Client: This site on an archaeal ADP-ribose pyrophosphatase mixes hydrophobic side chains with charges of both signs. How does a helical minibinder cover the greasy parts while giving the charges suitable partners?

The target sequence is: MSITRSSHRDGAKAFIQRGSEVLVTRERRSDGSIYYSLPGGGIEPGESTHDAVKRELSEELGCAGTVGNCLGSCSYTHQSIDATTEYELFAVRLHGEPAPDEREGIVGVEWHRPAAVPELMLDPLAEAVRQTTSPAAPK

The starting minibinder is: NELSELEEQFEALMEMAIAAEEAAEEASEESDDPEETREAWDRFFDLVEQLQFVEQLIRRKEAQQ

Predicted complex (target, then binder):
């Protein structure tokens, strides 16, 4: 019998800019709650982070994309359950218009300035978005 | 009564996350299907993320009043 360790997930999120705004996903869970995030999700075993981002763009938005540099990261740990999720944020140029996939729980997309992302976004992710676009040069 | 509703959501999500973790651990040890095990862990981490979000909303509402 081995001792169970705390649970950990690695993931990647897409930071997609249009002018001074970043794309956020509007998401609905099965309990009807609405929240906002960035496109992306967990990295599969044996998958590179760039390939994970490309896969998630296809699944969540029906789009291909060019994945560039890592722009930042965030992590969060839930004390009661002892679980940690870590995300890296990557610059992404979408090819085409996003078509949110409701089977993935994505009910829409919105464009927001990084300093004004929706309040219904996890605080660590919102902070990473704000830090990522501060002083950044246009590409 | 938004705070009360959020607190009910928190408790329900906590129960679901605990059950999902137990199911994922059981699948890791007993399932012959690696996709089943992966999906079980994905469900667990999705619930944990929801739980953290609801906890954030609770703290925000408490700070407002």
């Amino acid at each position: 019998m081995s001792i169970t360790r705390s649970s950990h997930r690695d993931g990647a999120k897409a930071f997609i800019q249009r002018g001074s705004e970043v794309l956020v996903t509007r998401e609905r869970r099965s309990d009807g709650s609405i929240y906002y995030s960035l496109p992306g999700g967990g990295i599969e075993p044996g998958e590179s982070t760039h390939d994970a981002v490309k896969r998630e763009l296809s699944e969540e938005l029906g789009c291909a994309g060019t994945v560039g540099n890592c722009l930042g990261s965030c992590s969060y740990t839930h004390q009661s359950i002892d679980a940690t999720t870590e995300y890296e944020l990557f610059a992404v140029r979408l090819h085409g218009e996003p078509a949110p996939d409701e089977r993935e729980g994505i009910v829409g997309v919105e464009w927001h300035r990084p300093a004004a992302v929706p309040e219904l976004m996890l605080d660590p992710l919102a902070e990473a978005v704000r830090q990522t676009t501060s002083p950044a040069a246009p590409k | 009564n938004e705070l009360s509703e959020l607190e009910e959501q928190f408790e329900a999500l906590m129960e679901m996350a605990i059950a999902a973790e137990e199911a994922a651990e059981e699948a890791s040890e007993e399932s012959d299907d690696p996709e089943e095990t992966r999906e079980a862990w994905d469900r667990f981490f999705d619930l944990v993320e929801q739980l953290q979000f609801v906890e954030q909303l609770i703290r925000r509402k408490e700070a407002q009043q």

Consultant: Every complex here is a model, and every outcome is predicted rather than measured. The binder's second helix makes most of the contacts. Its F44 and V48 rest against target I81 and A83, F45 covers target S7, H8 and R9, and F53 meets target Y35 and L120 to L122. Polar links join binder D46 to target R9, E49 to R29, E55 to H78 and Q56 to D123.

Client: With that design as the incumbent, assess whether M14V, R38I, D42Q and Q56N damage binding.

Consultant: They do; predicted binding suffers greatly, and no reliable pose emerges. Binder M14 loses reach toward target I81, and the shorter asparagine may miss the hydrogen bonds Q56 makes to target M121 and D123. With four substitutions together, the blame stays open.

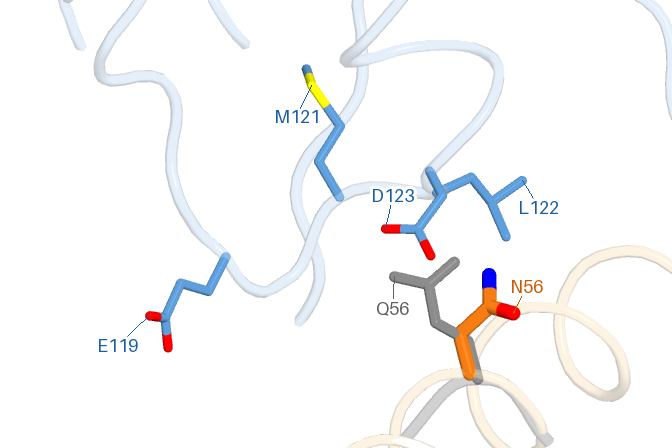
Q56N is overlaid on the earlier pose near target M121, L122 and D123, with the old side chain gray, the new one orange and target residues blue. Dashes in these pictures mark polar contacts in a single prediction; only those that persist from model to model count as bonds in the text.

Client: Can you tell me whether W41S with D46W damages the interface?

Consultant: Yes, binding likely suffers, and the binder's placement becomes uncertain. Tryptophan cannot replace the salt bridge from binder D46 to target R9. Binder W41 only grazes target S7, though losing its bulk could also matter.

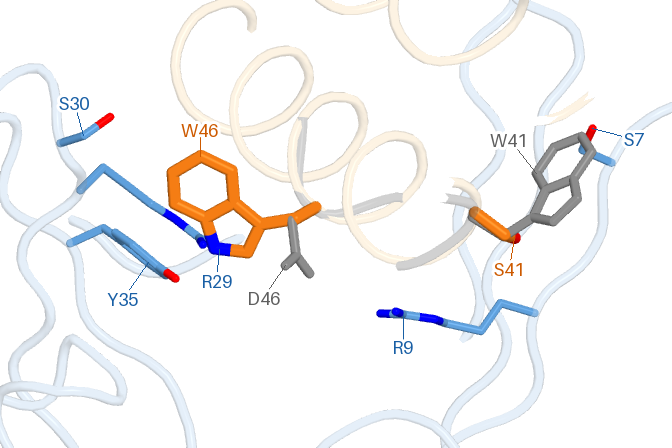
D46W and W41S are overlaid on the earlier pose near target S7, R9 and R29.

Client: Does a candidate with M14V, E25A, V48I and Q50I bind less or more avidly than the incumbent?

Consultant: Far less avidly, by prediction, with no dependable pose. In the incumbent, M14 and V48 both touch target I81, Q50 lies against target R29, and E25 has no lasting partner. Reshaping the hydrophobic fit or putting isoleucine beside a charge could each be costly.

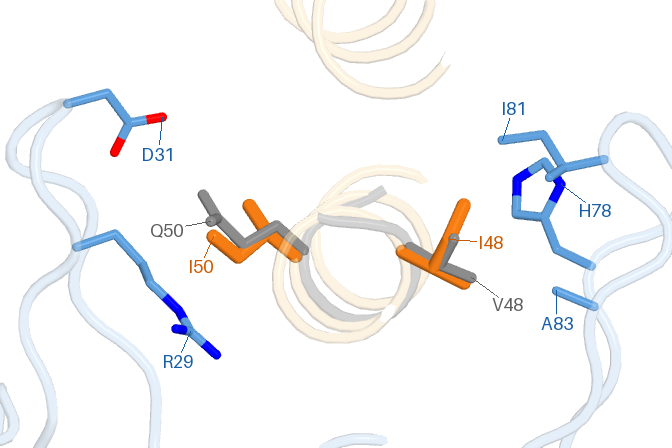
Q50I and V48I are superimposed on the earlier pose beside target R29, I81 and A83.

Client: Good or bad for binding: W41L, E49W, E55N and R60K?

Consultant: Very bad in the model, which cannot settle on a placement. Binder E49 pairs with target R29 and hydrogen-bonds to Y76, so a bulky, neutral tryptophan is a plausible culprit. E55N also alters the partner of target H78, while binder W41 and R60 have only glancing contacts.

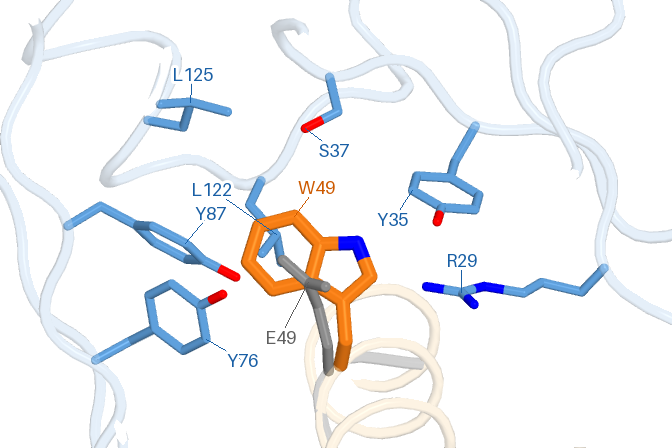
E49W is laid onto the earlier pose among target R29, Y76, Y87 and L122.

Client: Assess whether D42Y with L51A damages binding.

Consultant: It does; predicted binding suffers. Binder Y42 lies against target R9 and E44, where aspartate only brushes R9, but A51 loses leucine's contact with target H78. Either that lost packing or the missing negative charge may outweigh the ring's gains.

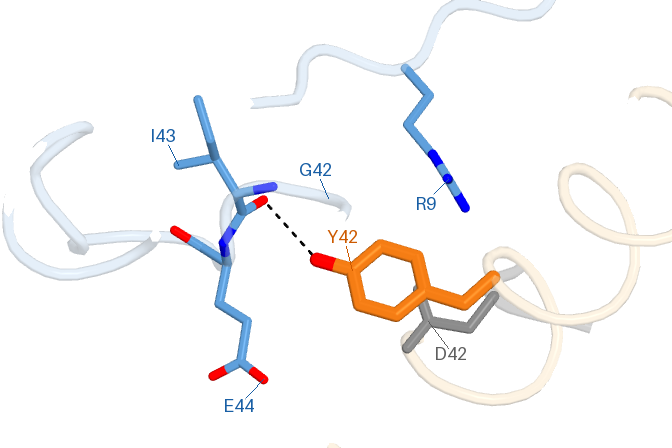
D42Y is shown beside target R9 and E44.

Client: Would F45D with Q50R damage the interface?

Consultant: Yes, binding likely suffers severely, and no convincing pose remains. Binder F45 spreads its ring over target S7, H8 and R9, which a small, charged aspartate probably cannot cover. Q50R also puts a positive charge near target R29, so this pair alone cannot separate the causes.

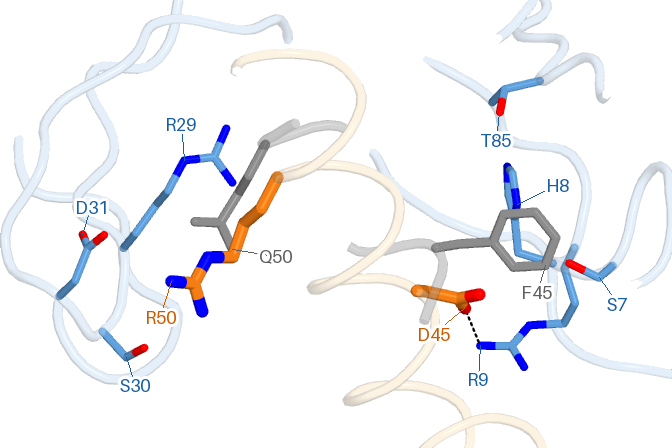
F45D and Q50R appear with target S7, H8, R9, R29 and D31.

Client: Does Q50R with R60K bind less or more avidly than the incumbent?

Consultant: More avidly, the prediction says, and it becomes the incumbent. Binder R50 keeps the contact with target R29 and adds a salt bridge to D31, which may offset the repulsion between arginines. K60 only skims target E119 and D123. Elsewhere, binder F10 gains contact with target H78, and E21 hydrogen-bonds to target S7. This points to F45D as the previous candidate's main problem.

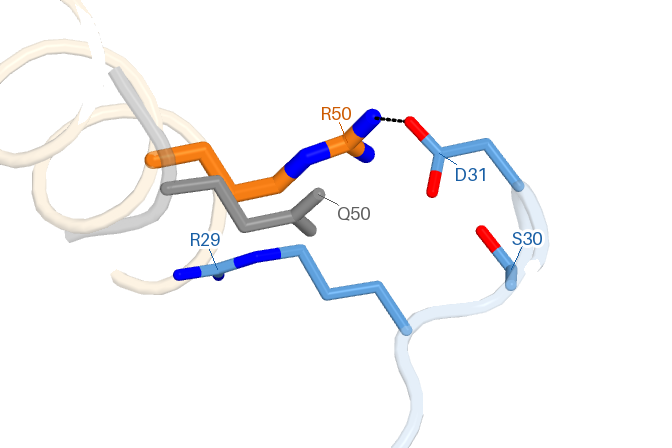
Q50R is shown beside target R29, S30 and D31.

Client: Good or bad: T37V, R50Q, K60R and Q65A?

Consultant: Bad for predicted binding, so R50 and K60 stay. Binder Q50 loses the salt bridge to target D31, and a new one from R60 to target D123 apparently fails to compensate. Binder positions 37 and 65 have no stable target contact either way, though indirect effects remain possible.

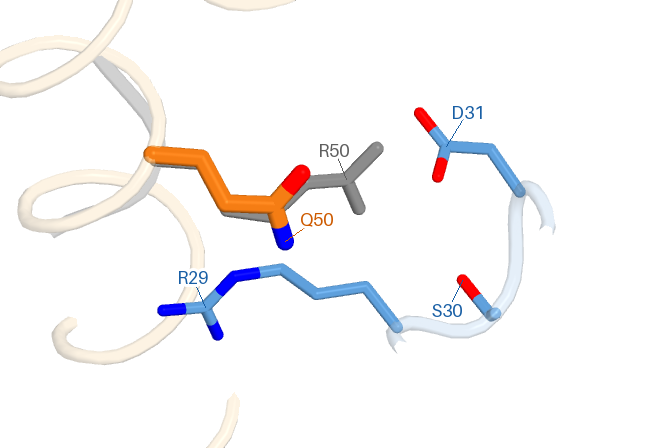
R50Q appears next to target R29, S30 and D31.

Client: Assess whether R38W with D42K damages binding.

Consultant: It does; modeled binding weakens. In this incumbent, R38 pairs with target E44 and D42 with target R9. Both salt bridges go: W38 rests on target E44 and P45 instead, and K42 hardly reaches the like-charged R9. Gains elsewhere, including a bridge from binder D46 to that arginine, seem insufficient.

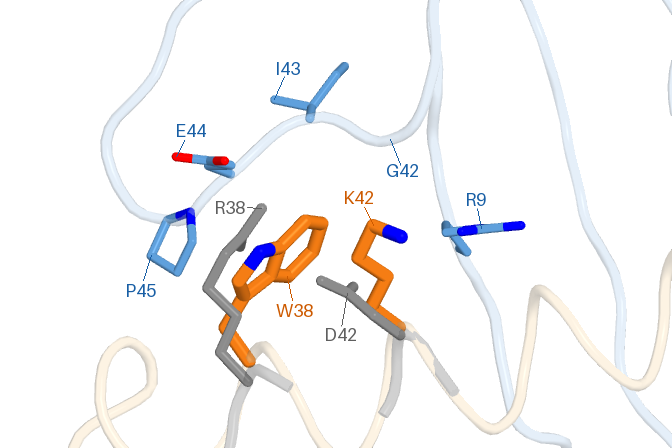
R38W and D42K are shown with target R9, E44 and P45.

Client: Can you tell me whether F45S with Q56I harms the interface?

Consultant: Yes, binding likely suffers badly, with no trustworthy pose. Serine removes the binder's aromatic cover over target S7 to R9, and isoleucine's side chain cannot hydrogen-bond to target M121 or D123. Either loss could be responsible.

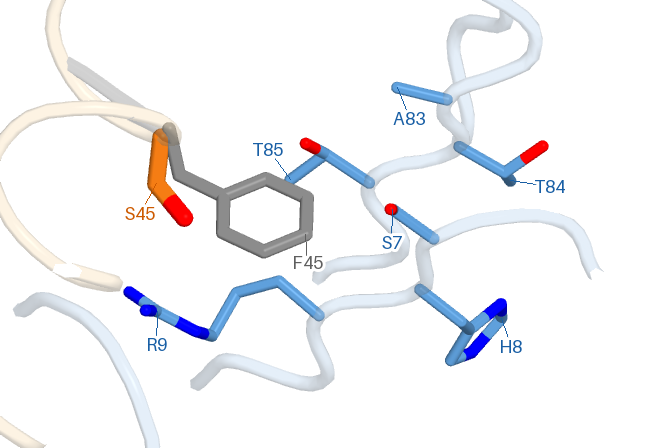
F45S is overlaid on the earlier pose near target S7, H8, R9 and A83.

Client: Is binding less or more avid with E55L and Q56F?

Consultant: Far less avid, as computed, and the pose is unresolved. Binder E55 hydrogen-bonds to target H78, and Q56 to target D123 and the nearby backbone. Hydrophobic replacements probably leave those polar groups without partners.

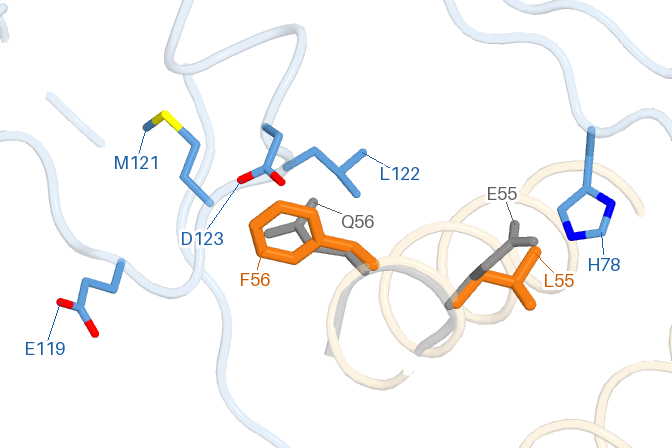
Q56F and E55L are laid onto the earlier pose near target H78, M121 and D123.

Client: Good or bad: A12R with R38W?

Consultant: Good, by prediction, and both join the incumbent. Binder W38 trades the salt bridge with target E44 for broad ring contact with E44 and P45. Binder P34 also meets target P45, while some first-helix contacts lapse. Position 12 has no lasting target contact before or after. Since D42 is retained here, D42K looks like the earlier liability, although A12R could help indirectly.

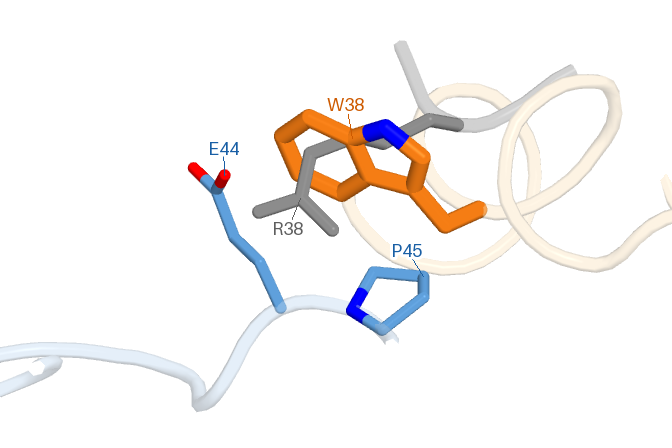
R38W is shown against target E44 and P45.

Client: Assess whether F45D with Q56R damages binding.

Consultant: It does; expected binding falls sharply, and the binder has no clear placement. Its ring over target S7 to R9 is gone again. Arginine might seem suited to target D123, but it may not reproduce the hydrogen bonds of binder Q56, and it does not rescue this candidate.

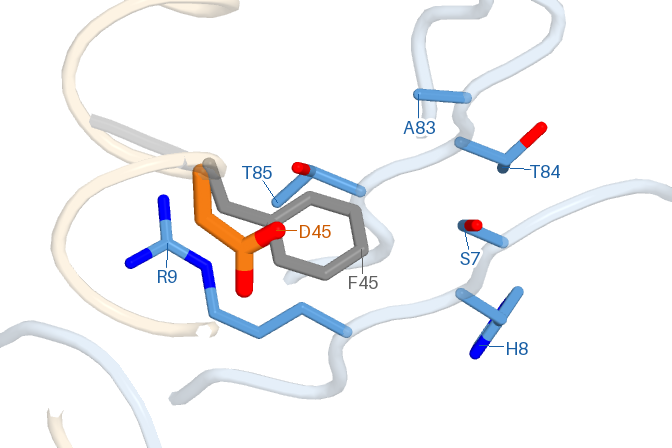
F45D is superimposed on the earlier pose beside target S7, H8, R9 and A83.

Client: Would Q9R, F53I, L57V and K61R damage the interface?

Consultant: No, they likely benefit binding, and all four carry forward. Binder I53 keeps phenylalanine's contacts with target Y35 and L120 to L122, so a ring seems unnecessary there. V57 settles against target E119 and L120, where leucine only grazes L120, and R61 gains a salt bridge to E119. The binder's own R9 touches target S33, replacing glutamine's hydrogen bond to D31, and binder W38 gains a hydrogen bond to the backbone of target I43. Smaller side chains may let the helix sit closer, but no single substitution can take the credit.

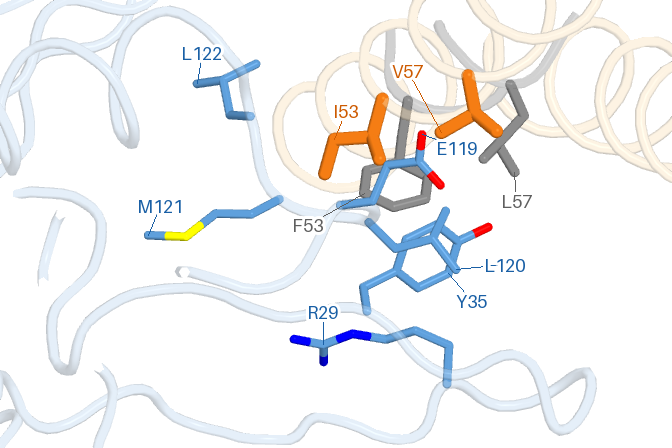
F53I and L57V appear with target Y35 and E119 to L122.

Client: Does E21K with E55D bind less or more avidly than the incumbent?

Consultant: About equally avidly in the prediction, so the incumbent stays. The binder's shorter D55 loses the hydrogen bond to target H78, and K21 merely brushes target S7 and D82. That bond may be dispensable, or shifts such as binder F10 meeting H78 may compensate.

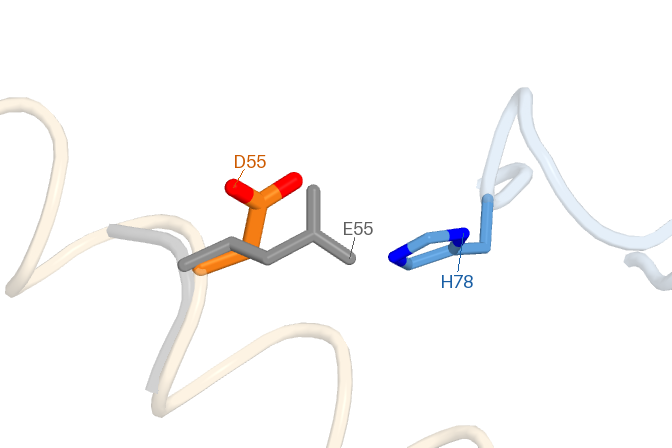
E55D is shown beside target H78.

Client: Good or bad: binder substitutions R9L, E21D, W41P and D46E?

Consultant: Very bad, as modeled, with no credible pose. Proline at binder position 41 probably disrupts the main binding helix. D46E keeps its charge but may misalign the bridge to target R9, and R9L alters the contact with target S33, so the cause remains uncertain.

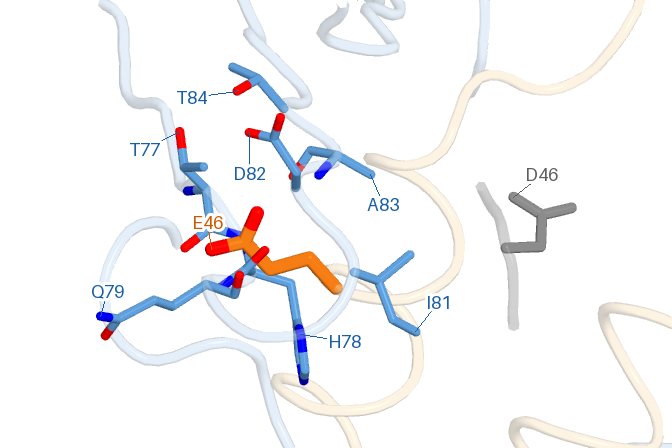
D46E is overlaid on the earlier pose, with target H78, I81, D82 and A83 drawn.

Client: Which design comes out best, and what does this target want?

Consultant: The best carries Q9R, A12R, R38W, Q50R, F53I, L57V, R60K and K61R, and its predicted binding is far better than the start's, with a confidently modeled interface.

Its sequence is: NELSELEERFERLMEMAIAAEEAAEEASEESDDPEETWEAWDRFFDLVERLQIVEQVIRKREAQQ

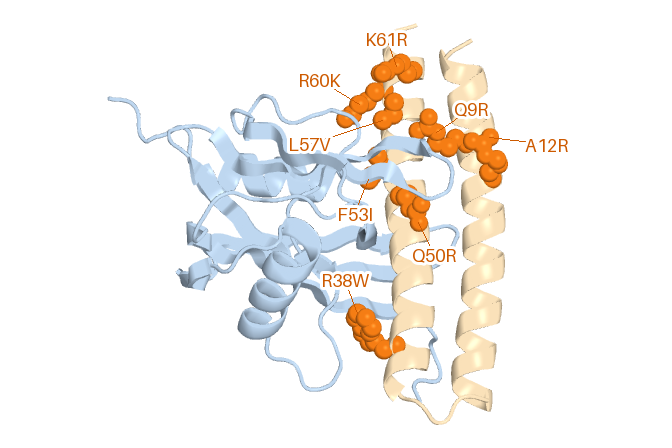
The final complex shows the target in pale blue and the binder in pale orange, with side chains that differ from the start as orange spheres.

Consultant: The predictions favor a helix with a long hydrophobic face. That means binder W38 on the target loop from G42 to P45, F45 over target S7 to R9, F44 and V48 against target I81 and A83, and L51 on target H78. Compact aliphatic side chains at binder positions 53 and 57 suit the patch around target L120.

They also favor matched polar partners: acidic binder residues 42, 46 and 49 around target R9, glutamine at 56 for target D123, and basic residues at 60 and 61 for target D123 and E119. Binder R50 ends up against target R29 and Y35, without its earlier bridge to D31.

The predictions disfavor candidates that shrink binder F45, replace Q56, remove the acids facing target R9 or put proline in the binding helix. Because every candidate changes several residues, each of these preferences remains an inference.